# Side chains at the interface of a DUF4265 minibinder

The target was a bacterial DUF4265 domain-containing protein: MSEEGLVKVCVELPNHWAINSETFWASPLGVDLYRLENVPFFAYGLSYLDIVRATRGADGILQIQEVVEPSGHRTYRVRFEITERERQEDLLMLLRPFGASLERADSRIVAVDLPPTSDHLGVFDQLDELEAAGYLIFETCQPRVDGSFDDAPDEEESRPPTSADGAGE

The starting design was a 63-residue minibinder: RYDIIGTVDYEGRFYYAVRLRYPDGSWGLILVVPREDMSFDYSPEEREEYEELYEEILFRRRQ

The binder's first strand paired with the target's backbone between Ala18 and Thr23. Its helix lay across target Trp17, Phe42 and Ile109, with binder Phe59 against a patch running from target Arg77–Arg79 to Ile137–Glu139. All structures and outcomes here were computed, not measured. Mutations always refer to the binder, and the starting design served as the first lead.

## 1. Positions 55, 59 and 60

The first variant changed glutamate 55 to aspartate, phenylalanine 59 to histidine and arginine 60 to glutamate. These had touched the target's Asp106–Ile109 segment, the patch and Trp17, respectively. Predicted binding was about the same, so the lead stayed. In a shifted pose, His59 hydrogen-bonded to target Arg79 and Asp106, perhaps offsetting contacts lost at all three positions.

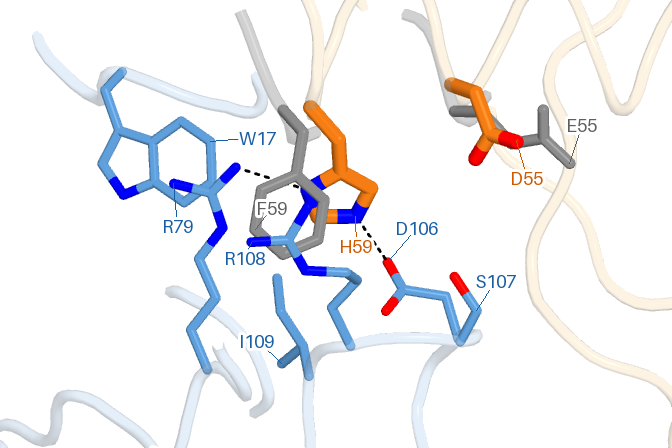
Phenylalanine 59 to histidine and glutamate 55 to aspartate near target Arg79 and Asp106, with the old binder laid onto the new pose (old side chains gray, new orange, target blue). Each close-up shows one of several predicted models, with close polar atoms joined by dashes; the text follows the consensus of the predictions, so the two can differ.

## 2. Positions 55 and 58

Glutamate 55 to aspartate returned with leucine 58 to tyrosine. Leu58 had nestled against target Phe42, Arg77 and Ile109. This variant was predicted to bind worse. Its placement was uncertain, though tyrosine may have been too bulky for the leucine's site.

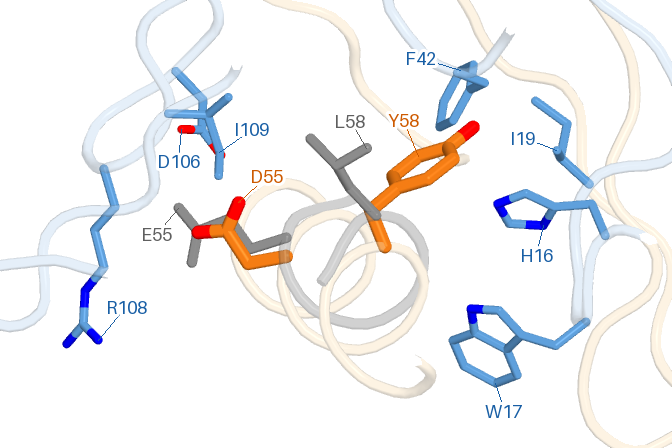
Leucine 58 to tyrosine and glutamate 55 to aspartate, laid onto the earlier pose near target Phe42 and Ile109.

## 3. Positions 10 and 19

Tyrosine 10 to tryptophan altered a contact with target Trp17, while arginine 19 to tyrosine replaced a salt-bridge partner of target Glu103. The pair was predicted to bind worse. No reliable pose emerged, but tyrosine lacks the charge that bridge requires.

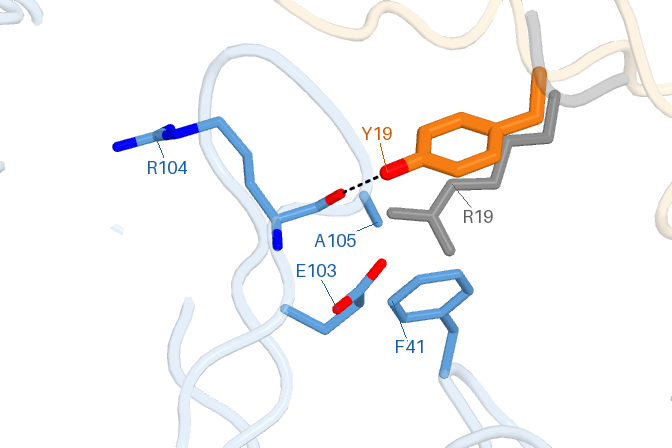
Arginine 19 to tyrosine near target Phe41 and Glu103.

## 4. Positions 9 and 51

Next came aspartate 9 to threonine and glutamate 51 to arginine. Asp9 had hydrogen-bonded to target Ala18 and Asn20, and Glu51 to target Ser107. Predicted binding worsened. Arginine might seem suited to nearby target Asp106, but the complex was too uncertain to explain the result.

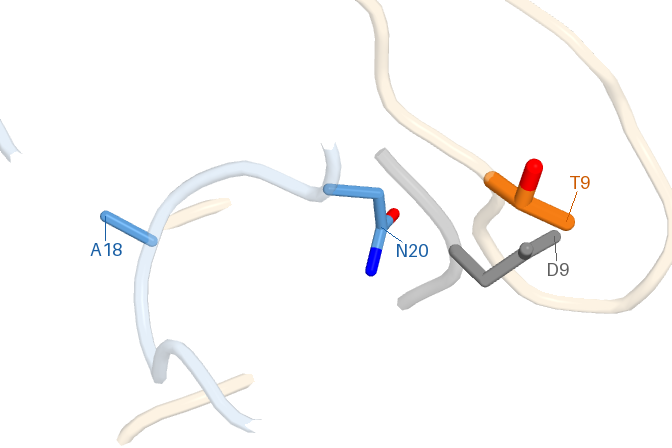
Aspartate 9 to threonine beside target Ala18 and Asn20.

## 5. Positions 6, 9 and 19

This variant combined glycine 6 to glutamine, aspartate 9 to methionine and arginine 19 to isoleucine. Gly6 had only grazed the target strand, while the others made polar contacts with target Asn20 and Glu103. It was predicted to bind far worse. The pose was unresolved; crowding at position 6 and lost polar bonds were both plausible causes.

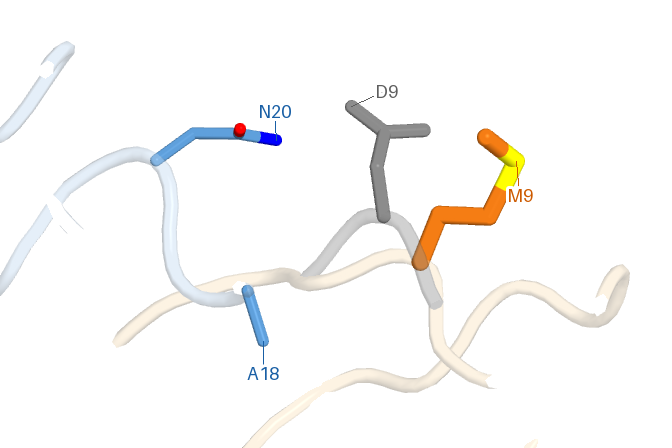
Aspartate 9 to methionine, laid onto the earlier pose beside target Ala18 and Asn20.

## 6. Positions 11, 29 and 56

The mutations were glutamate 11 to lysine, leucine 29 to aspartate and glutamate 56 to tyrosine. Glu11 had no lasting target contact, Leu29 touched target Ala105 and Asp106, and Glu56 brushed target Trp17. Predicted to bind better, this variant became the current lead. Tyr56 now lay against target Trp17, a plausible aromatic gain, although no mutation was isolated. Asp29 touched only target Asp106, and Lys11 stayed free.

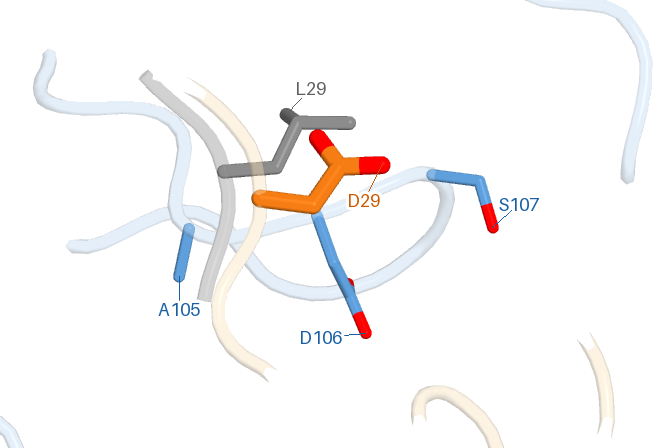
Leucine 29 to aspartate near target Ala105 and Asp106.

## 7. Positions 54 and 61

Tyrosine 54 to phenylalanine accompanied arginine 61 to lysine. Tyr54 had sat among target Phe42, Ala105, Asp106 and Ile109, while Arg61 had no regular partner. Predicted binding improved, and both mutations were carried forward. Phe54 kept the same neighbors, Lys61 remained unengaged, and binder Ile57 reached target Ile19. Removing a hydroxyl may have suited this largely nonpolar site.

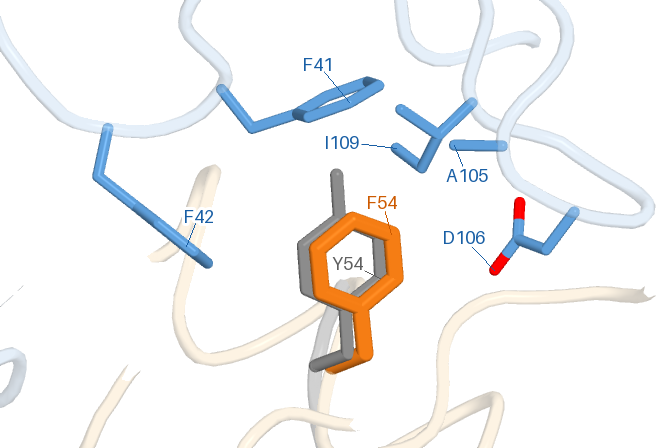
Tyrosine 54 to phenylalanine among target Phe42, Ala105 and Ile109.

## 8. Positions 10, 27 and 59

Here the mutations were tyrosine 10 to histidine, tryptophan 27 to glycine and phenylalanine 59 to methionine. Tyr10 had rested on target Trp17, Trp27 had skimmed target Glu3, and Phe59 had filled the patch. The variant was predicted to bind far worse. His10 nearly lost target Trp17, Gly27 made no lasting contact, and Met59 lost target Ile109. Reduced aromatic packing was a likely cost.

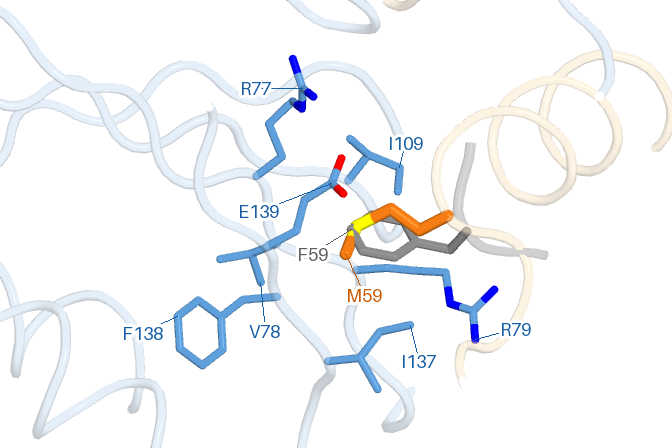
Phenylalanine 59 to methionine near target Arg77, Ile109 and Phe138.

## 9. Positions 59 and 62

Phenylalanine 59 to tyrosine, in the patch, was paired with arginine 62 to isoleucine, at a position without a stable contact. Predicted binding fell sharply. Tyr59 retained only target Arg79, and Ile62 just reached target Phe138 and Glu139. The added hydroxyl may have kept the ring from seating.

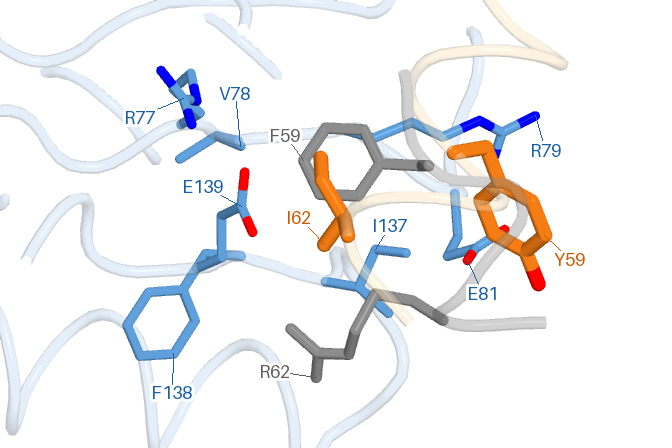
Phenylalanine 59 to tyrosine and arginine 62 to isoleucine near target Arg79, Phe138 and Glu139.

## 10. Positions 55, 60 and 62

This variant introduced glutamate 55 to glutamine, arginine 60 to asparagine and arginine 62 to asparagine. Glu55 had lain close to the like-charged target Asp106, Arg60 touched target Trp17, and Arg62 was free. Predicted binding was essentially unchanged, and the lead stood. Gln55 hydrogen-bonded to target Asp106 and Ser107, and Asn60 still met target Trp17, suggesting that neither position required a charge.

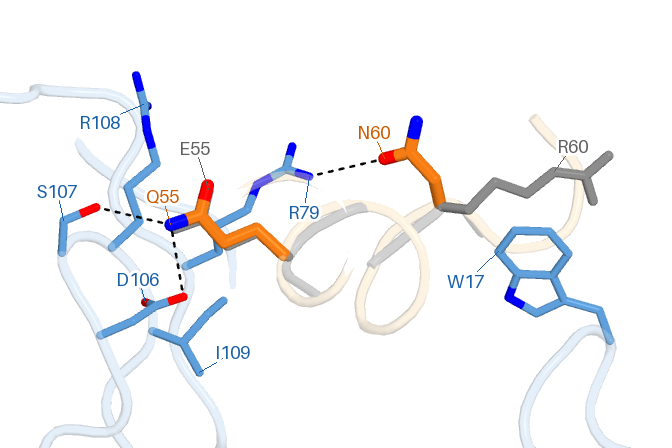
Glutamate 55 to glutamine and arginine 60 to asparagine near target Asp106, Ser107 and Trp17.

## 11. Positions 17, 58 and 63

Alanine 17 to glutamine and leucine 58 to histidine changed two neighbors of target Phe42; glutamine 63 to arginine changed the unengaged terminus. Together they were predicted to bind far worse. The model gave no dependable arrangement, but polar groups may have suited this hydrophobic surface poorly.

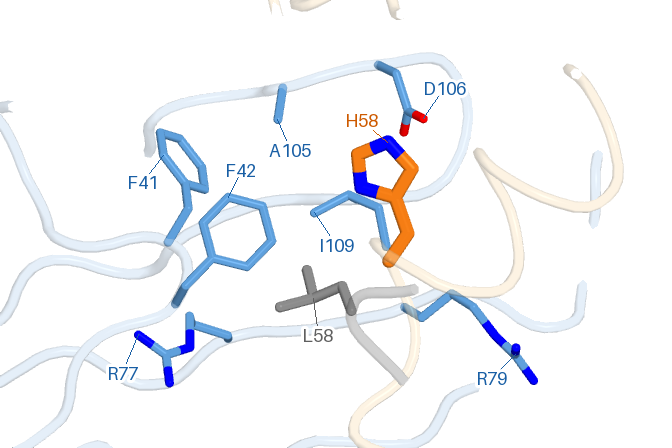
Leucine 58 to histidine, laid onto the earlier pose near target Phe42 and Ile109.

## 12. Positions 17, 19 and 58

Alanine 17 to leucine and leucine 58 to tyrosine enlarged the same two neighbors, while arginine 19 to lysine altered the partner of target Glu103. This variant was predicted to bind far worse. The pose shifted and the salt bridge disappeared. Leu17 added a contact with target Ile19, but Tyr58 left target Phe42 and Ile109 for Trp17 and Arg79. Extra bulk may have displaced the binder.

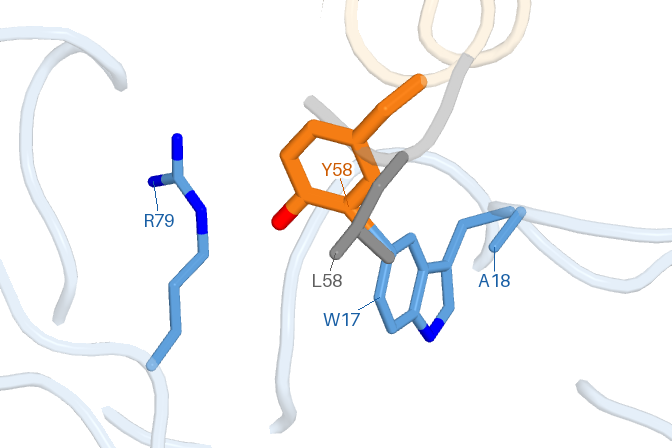
Leucine 58 to tyrosine near target Trp17 and Arg79, with the old binder laid onto the new pose.

## 13. Positions 6 and 9

Glycine 6 to alanine joined aspartate 9 to threonine. Gly6 had skirted target Ser21–Thr23, and Asp9 had contacted target Ala18 and Asn20. The pair was predicted to bind better and became the current lead. Ala6 touched target Ile19 and Phe42, probably filling a small gap. Thr9, a strand-favoring residue, hydrogen-bonded to target Asn20. Its presence here suggested that Arg51 had been the liability in variant 4.

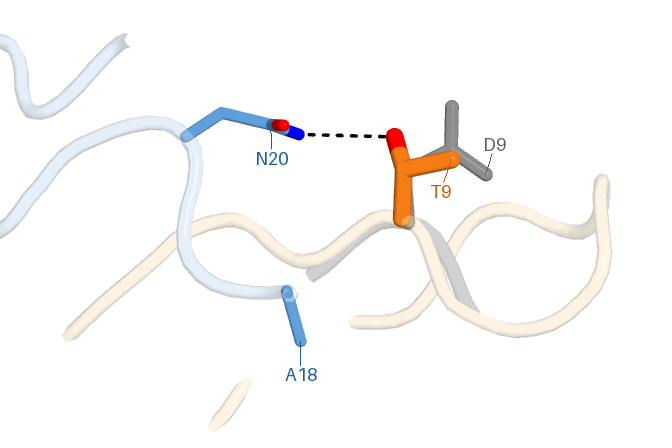
Aspartate 9 to threonine next to target Ala18 and Asn20.

## 14. Positions 54 and 55

Phenylalanine 54 to tyrosine was combined with glutamate 55 to aspartate. Both old residues had touched target Asp106 and Ile109, and Glu55 by now formed a salt bridge with target Arg108. Predicted binding was far worse. That bridge survived, but both residues lost target Ile109, and Tyr54 also lost target Ala105. Looser packing was the likely reason.

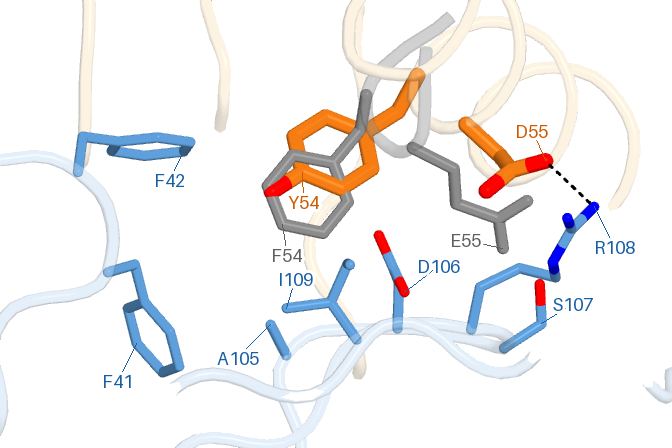
Phenylalanine 54 to tyrosine and glutamate 55 to aspartate near target Asp106, Arg108 and Ile109.

## 15. Positions 5, 51 and 59

The mutations were isoleucine 5 to histidine, glutamate 51 to glutamine and phenylalanine 59 to valine. The old residues had engaged the target's Thr23 backbone, Ser107 and the patch, respectively. The combination was predicted to bind far worse. Without a trustworthy pose the cause remained open, although valine was probably too small to span the patch.

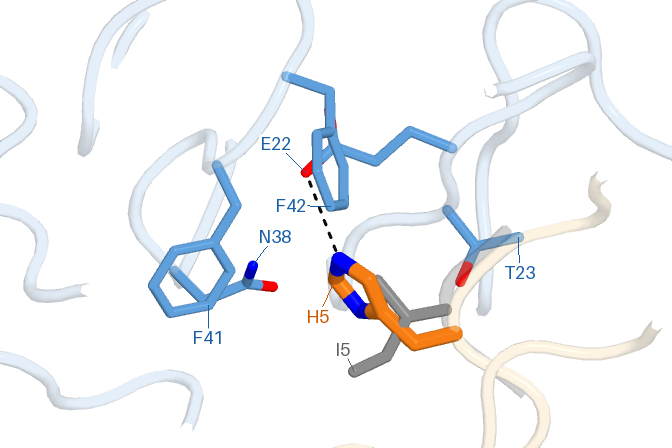
Isoleucine 5 to histidine near target Glu22 and Thr23.

## 16. Positions 8 and 60

Valine 8 to alanine and arginine 60 to asparagine changed contacts with target Ala18 and Trp17. Predicted binding held roughly level, leaving the lead in place. Ala8 touched target Ile19 instead, and the Asn60 backbone hydrogen-bonded to target Trp17, perhaps balancing contacts lost by binder Arg62.

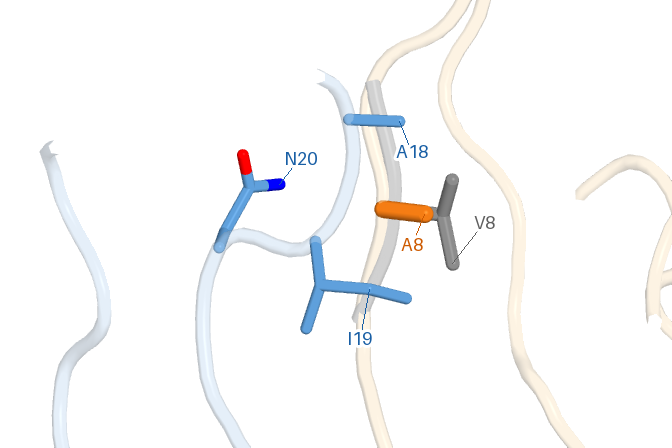
Valine 8 to alanine beside target Ala18 and Ile19.

## What the predictions favored

Variant 13 was best overall and was predicted to bind far better than the starting design. It carried Ala6, Thr9, Lys11, Asp29, Phe54, Tyr56 and Lys61: RYDIIATVTYKGRFYYAVRLRYPDGSWGDILVVPREDMSFDYSPEEREEYEELFEYILFRKRQ

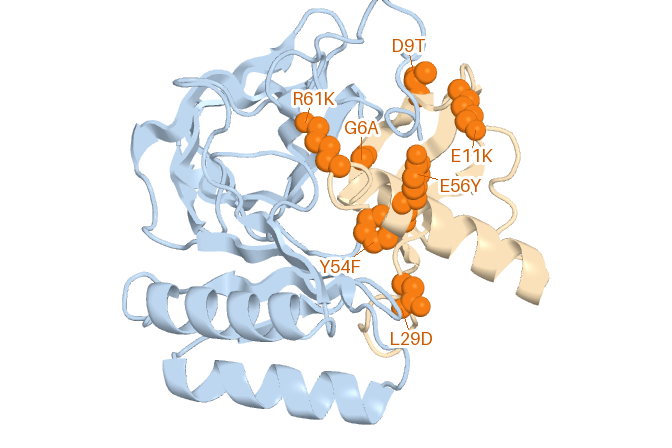
The final complex, with the target pale blue, the binder pale orange and side chains differing from the start as orange spheres.

The predictions favored a binder strand paired along target Ala18–Thr23, with a small side chain at position 6 and a hydrogen-bonding threonine at 9. They favored hydrophobic Phe54 and Leu58 against target Phe42 and Ile109, Phe59 in the patch, and aromatic Tyr10 and Tyr56 around target Trp17. Binder Arg19 supplied a complementary charge for target Glu103, while position 60 tolerated several polar residues.

Because mutations came in groups, the cautions remained inferences. The predictions argued against bulky or polar residues at binder positions 17 and 58, replacing Arg19, and adding a hydroxyl to the ring at 54 or 59.